# Shaping a nanobody interface against methenyltetrahydrofolate cyclohydrolase

This site on bacterial methenyltetrahydrofolate cyclohydrolase mixes nonpolar side chains, acidic groups and exposed backbone. A binder has to cover the greasy parts while replacing the hydrogen bonds that buried polar groups would otherwise make with water.

Target sequence: MPPAKDVDGVSFSQQGRLALGQPDIAPSTPLGGLLLLRHYGIEVAGRHAVVIGRSPVVGRPLALLLLAADATVTICHSRTRNLADITRQADILLAAAGQPGLVTPDMVKPGTVVVDFGVSVIDGKLVGDVDPAVSERAGALTPVPGGTGPVTTAGLACNLLHLAGLWPDWPPR

Starting nanobody: DVQLQASGGGSVQAGGSLRLSCVASQNIIGISYVGWYRQVPGSQRERVALIGGGLIRYAGSVEGRFTISRDNAKNSIYLQMNNLKPEDSAVYYCRAFNFLNYWGQGTQVTVSS

Backbone model:
């Protein structure tokens, strides 16, 4: 697929640019997460961002976007040993593992900003990767539903504006 | 800005029931995690009940006696409290969050022997 037709940033060409620190566009879900952080004034540069999950459409591009935004990034996944020890170090914890309730309150330090990209269906209801009780310890937490979903649409719109030449400073670095 | 208004507290004898209500100033209940917490003077607030998307959690001391619910059309959160005990006496706070935390002002529940 030519890069100019890849509005959701999933082609090898667009992901290759992202990996080299020269993003043109990026997948809308992880972009939406960055837009959400920017909207709430959450500084990413110099902060420790821990990403749980490494899928090509969320976890991997999310980690690379955070790196391009000058975060110190740790990437975790299902084979990570001592996950809770790593997640407790995070200033920003981003869950994209697709495992309901994976992140529990004891896995975050007080005040952590938590972004939940998980969407699973259990008994007909949407459930994220983060136990809602984490909200009692975190400084901020996106709910599921209602957190990253609306901002994902905004990320796609921004990709379209950028590809049309109307927003050259996109995506955020 | 989101404001939460809690109501429905009062005095009741042990074994009685109360229904707490909480109304949000904006239409956010359906896209928020919502809950009820309680606090006795000198102690930290403790979770009574929490709806997190598709999951509901209760404190062990209230499970089977209390029921949290919400009505998205009325932008409201409820706590039905049955078989009340003196140990349930506290200020009850409703809570909603959609990235940030919003707390109600609290409503006093007093359960006498």
């Amino acid at each position: 697929m030519p890069p100019a037709k890849d509005v959701d940033g999933v082609s090898f060409s667009q992901q290759g640019r992202l990996a080299l620190g020269q993003p043109d566009i990026a997948p809308s879900t992880p972009l939406g997460g960055l837009l959400l952080l920017r909207h709430y004034g959450i500084e990413v540069a110099g902060r420790h961002a821990v990403v749980i999950g490494r899928s090509p459409v969320v976890g991997r591009p999310l980690a690379l976007l955070l790196l391009a935004a000058d975060a110190t990034v740790t990437i975790c996944h299902s084979r990570t040993r001592n996950l809770a020890d790593i997640t407790r170090q995070a200033d920003i914890l981003l869950a994209a593992a697709g495992q309901p309730g994976l992140v529990t309150p004891d896995m975050v330090k007080p005040g952590t900003v938590v972004v939940d990209f998980g969407v699973s269906v259990i008994d007909g209801k949407l459930v994220g990767d983060v136990d809602p009780a984490v909200s009692e310890r975190a400084g901020a937490l996106t709910p599921v539903p209602g957190g990253t979903g609306p901002v994902t649409t905004a990320g796609l719109a921004c990709n379209l504006l950028h590809l049309a030449g109307l927003w050259p400073d996109w995506p955020p670095r | 800005d989101v404001q939460l208004q809690a109501s429905g507290g009062g005095s009741v004898q042990a074994g009685g029931s109360l229904r707490l209500s909480c109304v949000a100033s904006q239409n956010i209940i359906g896209i928020s995690y919502v809950g009820w917490y309680r606090q006795v003077p000198g102690s930290q607030r403790e979770r009574v009940a929490l709806i997190g998307g598709g999951l509901i959690r209760y404190a062990g001391s209230v499970e089977g006696r209390f029921t949290i619910s919400r009505d998205n059309a009325k932008n409201s959160i409820y706590l039905q409290m049955n078989n009340l005990k003196p140990e349930d006496s506290a200020v009850y706070y409703c809570r909603a969050f959609n990235f940030l935390n919003y707390w109600g002002q609290g409503t006093q529940v007093t359960v006498s022997s």

All structures and outcomes here are computed, and none has been checked by experiment. Numbering runs sequentially along each chain instead of following an antibody scheme.

In the starting design, our first lead, binder Phe99 lies in a hydrophobic patch around target Leu36 and Tyr40. Binder Tyr33 and Leu50 meet target Pro132, while binder Arg47 and Arg57 form salt bridges with target Glu136 and Asp131, respectively. All mutations are in the binder.

## Variant 1

Mutating tyrosine 33 to alanine and glycine 53 to tyrosine is predicted to weaken binding greatly. Tyr33 covers target Pro132, Leu141 and Pro143 and hydrogen bonds to the Val144 backbone. The variant has no reliable pose, so the cause could be the lost ring, the new bulk at 53, or both.

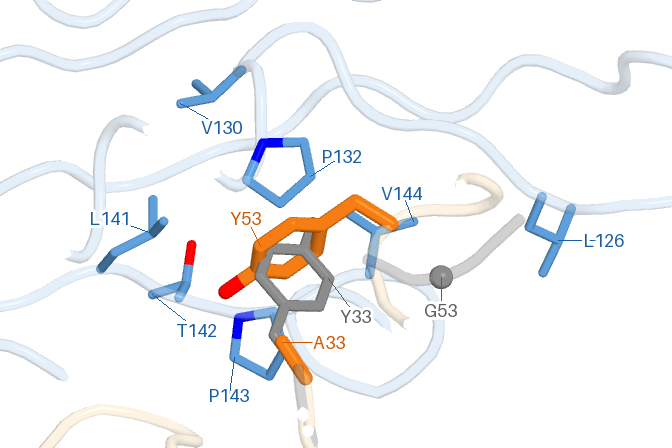
Glycine 53 to tyrosine and tyrosine 33 to alanine near target Pro132 and Val144, with old side chains gray, new ones orange and target residues blue. Throughout, dashed lines are the polar contacts of just the one model drawn; some don't hold up in repeat predictions, and the text doesn't count them.

## Variant 2

With tyrosine 33 to serine, phenylalanine 99 to isoleucine and asparagine 101 to glutamine, the ranking is essentially unchanged, and the current lead stays. Ser33 only grazes the target, and Ile99 keeps just target Tyr40. However, the nanobody shifts: its Gly53 makes backbone hydrogen bonds with target Gly128 and Val144, and its Leu55 reaches target Pro132. These gains may offset the lost packing.

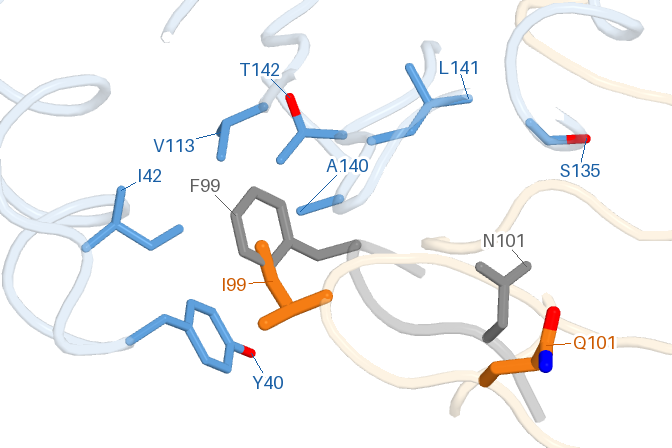
Phenylalanine 99 to isoleucine and asparagine 101 to glutamine, with target Tyr40 and Ser135.

## Variant 3

The calculation strongly disfavors leucine 50 to isoleucine, glycine 52 to leucine and phenylalanine 97 to methionine. In the current lead, Leu50 and Gly52 sit by target Pro132, and Phe97 rests on target Ser135 and Leu141. Crowding near the proline is plausible, but no dependable complex emerges to show it.

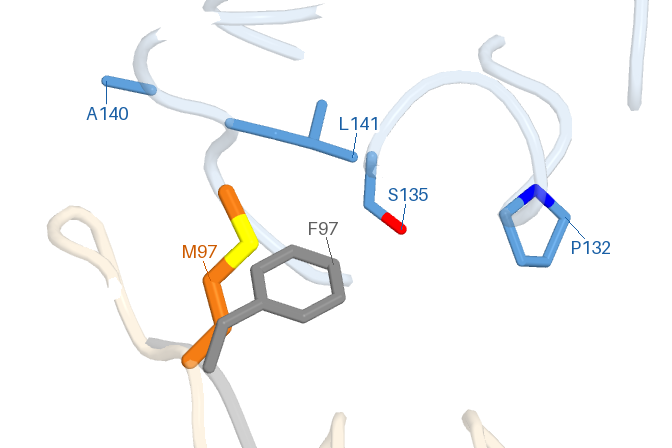
Phenylalanine 97 to methionine beside target Ser135 and Leu141.

## Variant 4

Changing arginine 57 to tyrosine, arginine 95 to leucine and phenylalanine 97 to tyrosine ranks far lower. It removes the charge that pairs with target Asp131 and the side chain that hydrogen bonds to target Ser135. Either loss could matter, though the variant's placement is too uncertain to say.

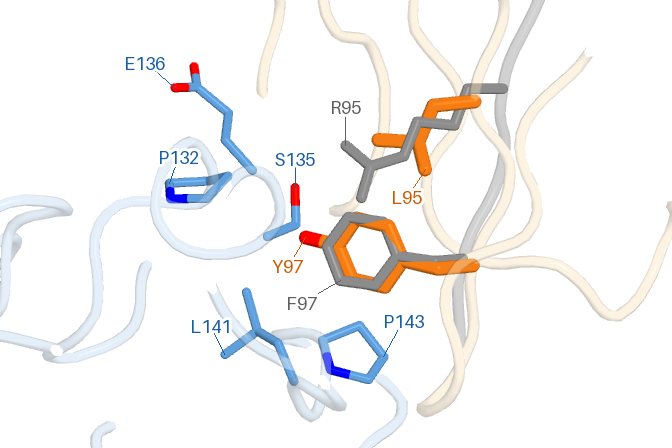
Phenylalanine 97 to tyrosine and arginine 95 to leucine near target Ser135 and Glu136.

## Variant 5

Together, isoleucine 31 to leucine and phenylalanine 99 to leucine are predicted to strengthen binding, and this becomes the current lead. Residue 31 still only brushes target Pro143. Leu99 keeps target Leu36, Tyr40 and Thr142, a smaller footprint than the ring's. The benefit may lie in CDR2, where Gly53 gains a backbone hydrogen bond with target Gly128 and Leu55 meets target Pro132, although binder Tyr33 and Arg95 lose some hydrogen bonding.

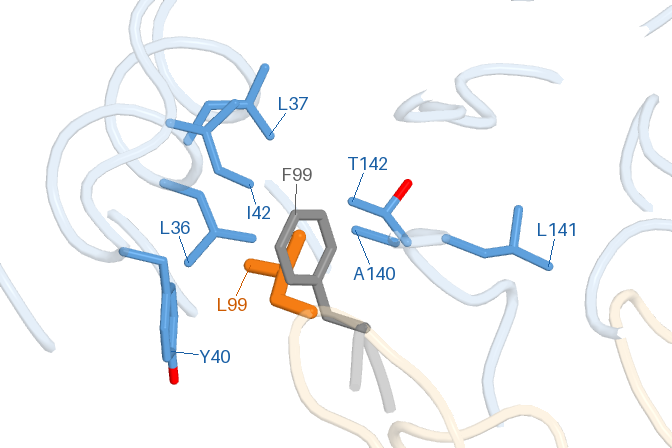
Phenylalanine 99 to leucine among target Leu36, Tyr40 and Thr142.

## Variant 6

Leucine 99 to isoleucine ranks lower. Both isomers touch target Leu36, Tyr40 and Thr142, and Ile99 even adds a backbone hydrogen bond with target Leu141. Binder Phe97 loses target Ala138, but the contacts do not clearly explain the drop.

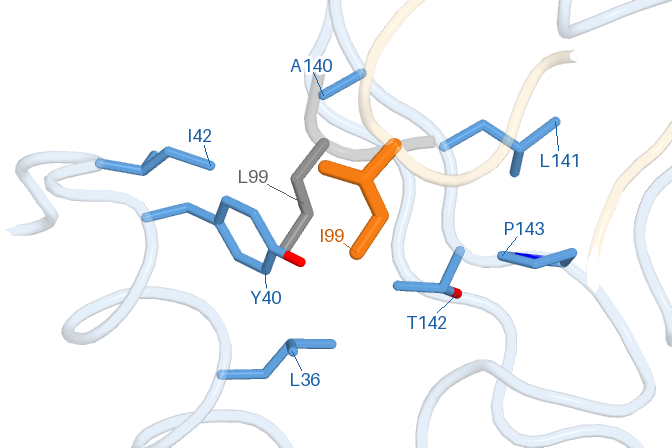
Leucine 99 to isoleucine, with target Leu36, Tyr40 and Leu141.

## Variant 7

Predicted binding falls sharply with glycine 53 to tryptophan and asparagine 98 to isoleucine. Both original residues hydrogen bond through their backbones, Gly53 to target Gly128 and Asn98 to target Leu141. A bulky or branched side chain might prevent such close approach, although the variant yields no trustworthy pose.

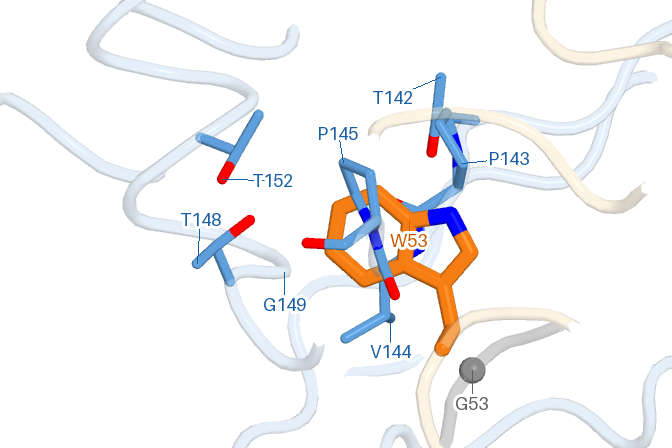
Glycine 53 to tryptophan, overlaid on the earlier design's pose, near target Pro143, Val144 and Pro145.

## Variant 8

Leucine 55 to tyrosine is disfavored by the calculation. Leu55 lies against target Val127 and Pro132. Tyrosine keeps both, reaches target Pro100 and hydrogen bonds to the target backbone at Gly101 and Gly128. The added contacts leave the result unexplained; perhaps they fail to repay the cost of stripping water from polar groups.

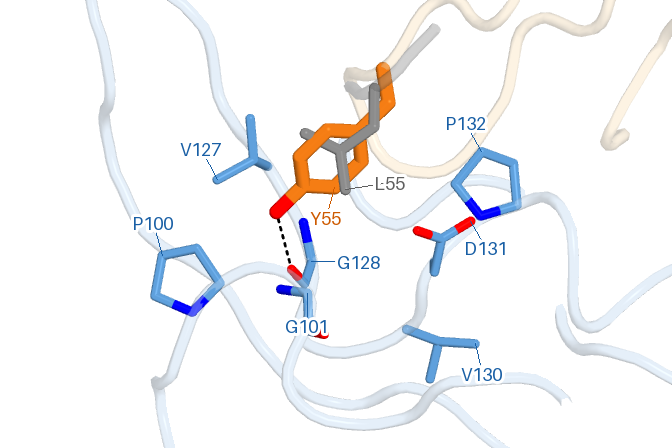
Leucine 55 to tyrosine, with target Pro100, Gly101 and Gly128.

## Variant 9

Leucine 55 to methionine ranks higher and joins the current lead. Met55 retains target Val127 and Pro132 and extends to Gly101. Its flexible, unbranched chain probably follows this surface better than a forked leucine or a rigid tyrosine.

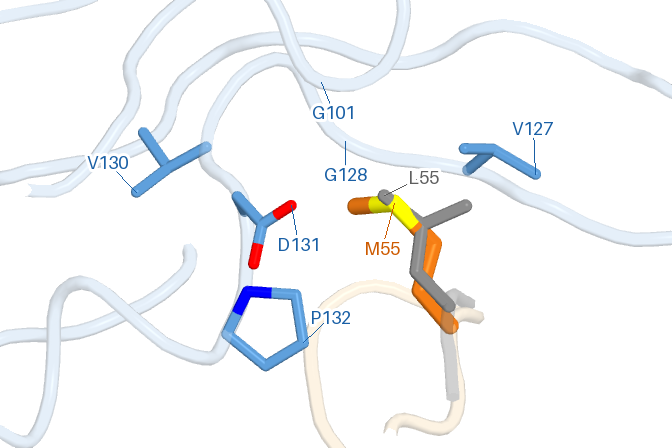
Leucine 55 to methionine beside target Gly101, Val127 and Pro132.

## Variant 10

Combining tyrosine 33 to leucine, isoleucine 51 to arginine and leucine 100 to tyrosine is predicted to weaken binding substantially. Leu33 gives up target Leu141 and Thr142 while gaining Ser135, and residue 100 stays on target Tyr40. Arg51 brings a positive charge close to target Lys125, and binder Gly53 loses its bond to target Gly128. Repulsion is a reasonable suspect, but it is not tested alone.

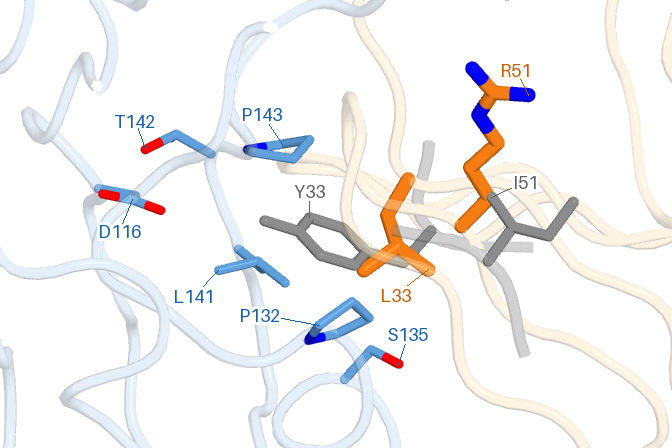
Tyrosine 33 to leucine and isoleucine 51 to arginine, with target Pro132 and Leu141.

## Variant 11

The design ranks lower when the mutation is leucine 99 to glycine. Leu99 covers target Leu36, Leu37, Tyr40 and Thr142, whereas glycine merely skims Gly139 and Ala140. Its binder neighbors suffer too: Asn98 loses its bond to target Leu141, and Leu100 leaves target Tyr40. New hydrogen bonds elsewhere apparently cannot make up for uncovering the patch.

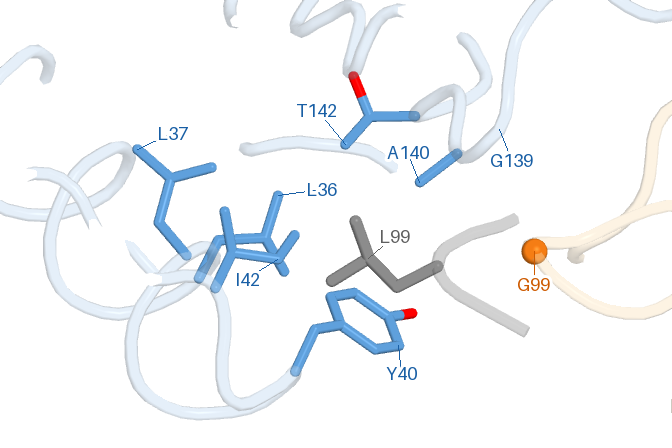
Leucine 99 to glycine near target Leu36, Leu37 and Tyr40.

## Variant 12

Methionine 55 to threonine, arginine 57 to lysine and phenylalanine 97 to isoleucine are heavily disfavored as a set. Thr55 hardly reaches target Pro132, and Ile97 keeps target Ser135 and Leu141 but loses Ala138 through Ala140. Lys57 fails to maintain the salt bridge to target Asp131, suggesting that arginine's reach matters along with its charge.

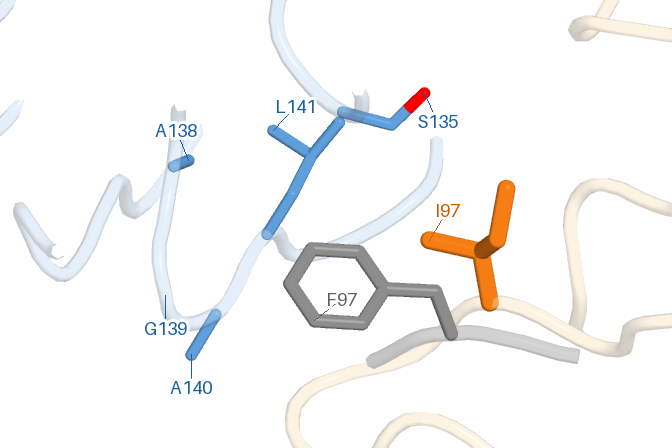
Phenylalanine 97 to isoleucine, with target Ser135, Ala138 and Leu141.

## Variant 13

On its own, phenylalanine 97 to valine is predicted to weaken binding. The CDR3 ring spans target Ser135 and Ala138 through Leu141, while valine makes no consistent contact. Being hydrophobic seems insufficient here without the size to reach the surface.

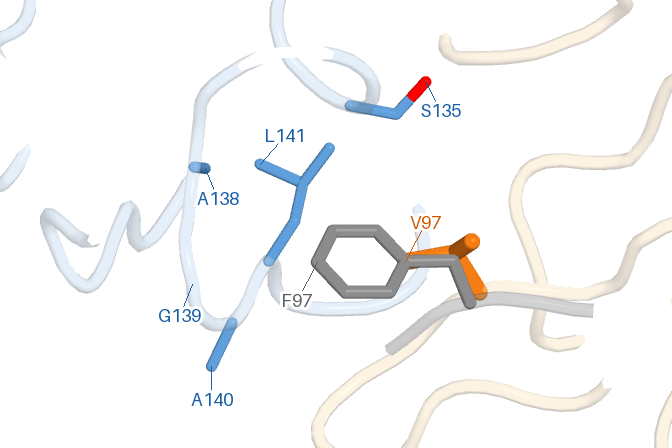
Phenylalanine 97 to valine beside target Ser135 and Ala138 through Leu141.

## Variant 14

Pairing tyrosine 33 to proline with leucine 99 to phenylalanine ranks much lower. Phe99 adds target Ile42, Val113 and Ala140, but Pro33 loses target Thr142 and Pro143. Binder Phe97 also sheds contacts, and the backbone bond to target Leu141 passes from binder Asn98 to Phe99. Proline, with its constrained backbone and missing amide hydrogen, may distort the end of CDR1.

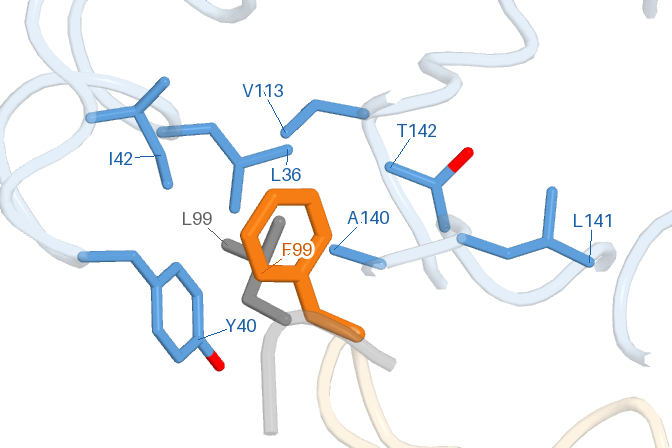
Leucine 99 to phenylalanine among target Tyr40, Ile42 and Val113.

## Variant 15

The calculation favors tyrosine 33 to isoleucine, leucine 99 to phenylalanine and leucine 100 to glycine, and all three enter the current lead. Ile33 holds target Pro132, Leu141 and Pro143, trading Thr142 for Ser135. Phe99 adds target Ile42 and Ala140, while Gly100 lets go of target Tyr40. In CDR2, Gly53 gains a backbone bond to target Val144 and Met55 reaches target Asp131. Since variant 14 also carries Phe99, the difference between them lies at positions 33 and 100.

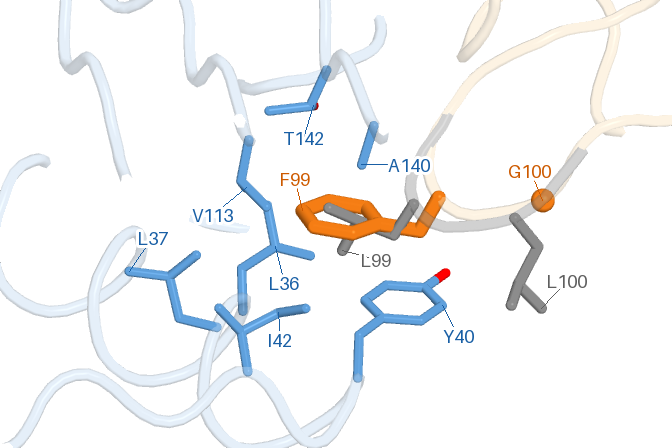
Leucine 99 to phenylalanine and leucine 100 to glycine near target Leu36, Tyr40 and Ile42.

## Variant 16

Glycine 30 to alanine, isoleucine 33 to tyrosine and methionine 55 to leucine together rank lower. Tyr33 gains a hydrogen bond to target Asp116, but Ala30 loses a light touch on target Pro145 through Gly147, and Leu55 loses target Gly101 and Asp131. The bond from binder Gly53 to target Val144 also disappears. Variant 9 suggests that removing methionine is part of the cost.

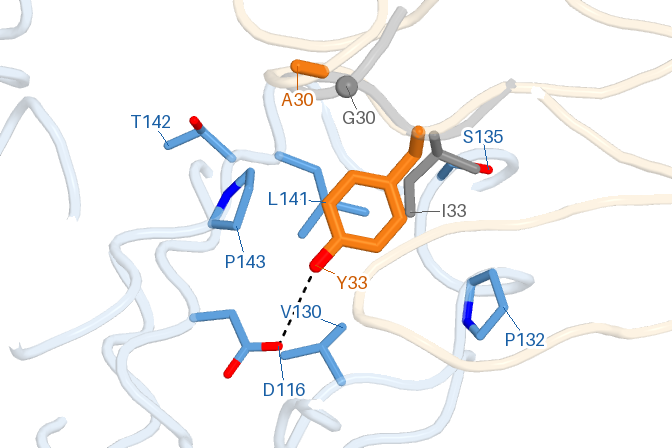
Isoleucine 33 to tyrosine and glycine 30 to alanine, with target Asp116 and Pro143.

## Variant 17

A large loss of predicted binding follows leucine 50 to isoleucine, glycine 52 to aspartate and asparagine 98 to lysine. Leu50 normally contacts target Pro132 and Ala133, Gly52 sits by that proline, and Asn98 pairs with the target backbone at Leu141. New charges may be hard to accommodate there, but without a credible pose this remains a guess.

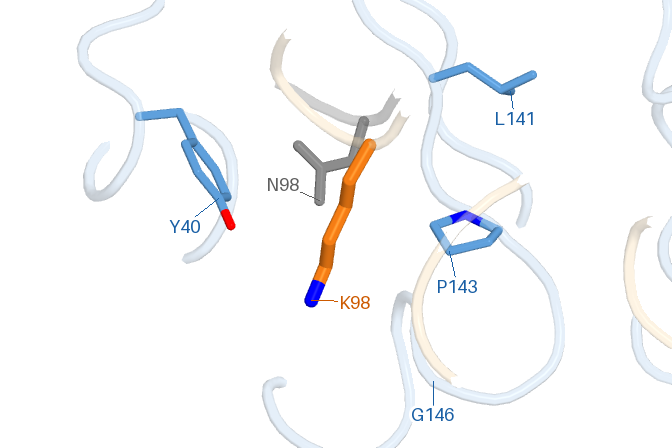
Asparagine 98 to lysine near target Tyr40, Leu141 and Pro143.

## Variant 18

Leucine 50 to tyrosine with methionine 55 to serine ranks far below the current lead. Both original side chains lean on target Pro132. Tyrosine may crowd it while serine leaves it uncovered, though the complex is too uncertain to confirm either.

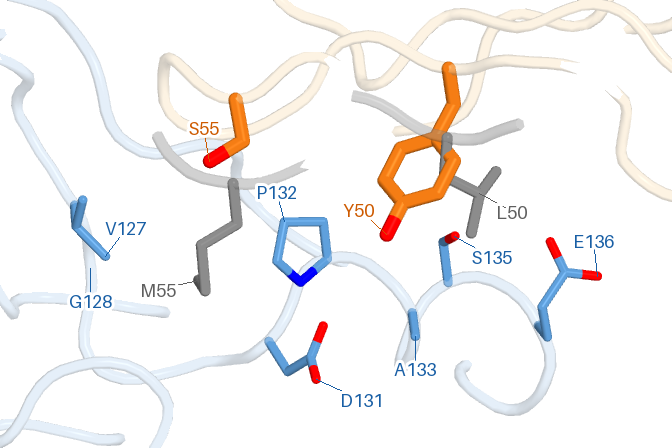
Methionine 55 to serine and leucine 50 to tyrosine, with target Val127, Pro132 and Ala133.

## The resulting design and what the target wants

Variant 15 is the best overall and ranks far above the start. It carries Leu31, Ile33, Met55 and Gly100, with position 99 back at its original phenylalanine.

Final sequence: DVQLQASGGGSVQAGGSLRLSCVASQNIIGLSIVGWYRQVPGSQRERVALIGGGMIRYAGSVEGRFTISRDNAKNSIYLQMNNLKPEDSAVYYCRAFNFGNYWGQGTQVTVSS

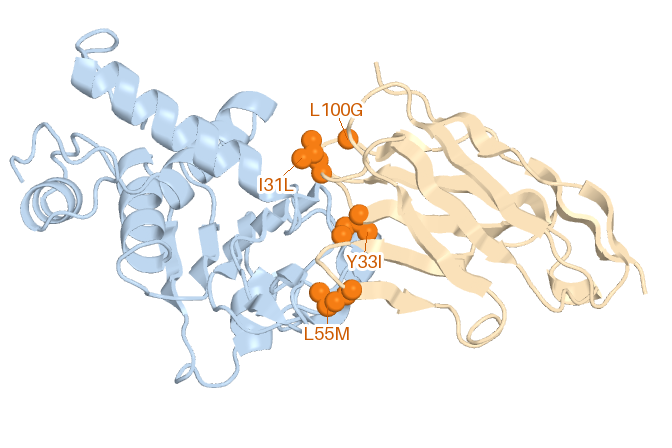
The final complex, with the target pale blue, the binder pale orange and side chains that differ from the start as orange spheres.

The predictions favor nonpolar coverage of target Pro132 by binder Ile33, Leu50 and Met55, with the clearest evidence for flexible methionine at 55. In CDR3, they favor a broad ring at 97 across target Ala138 through Leu141, and leucine or phenylalanine at 99, depending on the other mutations, against target Leu36 and Tyr40. Binder Leu31 adds packing against target Gly146 and Pro150.

The favored design also keeps its polar partners. Binder Arg57 pairs with target Asp131, binder Arg47 and Tyr37 with target Glu136, and binder Arg95 with the backbone of target Ser135. Binder Gly53 and Asn98 bond directly to the target's main chain.

The calculations argue against small side chains at binder positions 97 and 99, isoleucine in place of leucine at 99, and tyrosine at 55. More tentatively, because these mutations come only in combinations, they discourage bulk at 52 or 53, proline at 33, replacing Arg57 and placing positive charge near target Lys125. Added hydrogen bonds alone are a poor guide, since several variants gain them and still rank lower.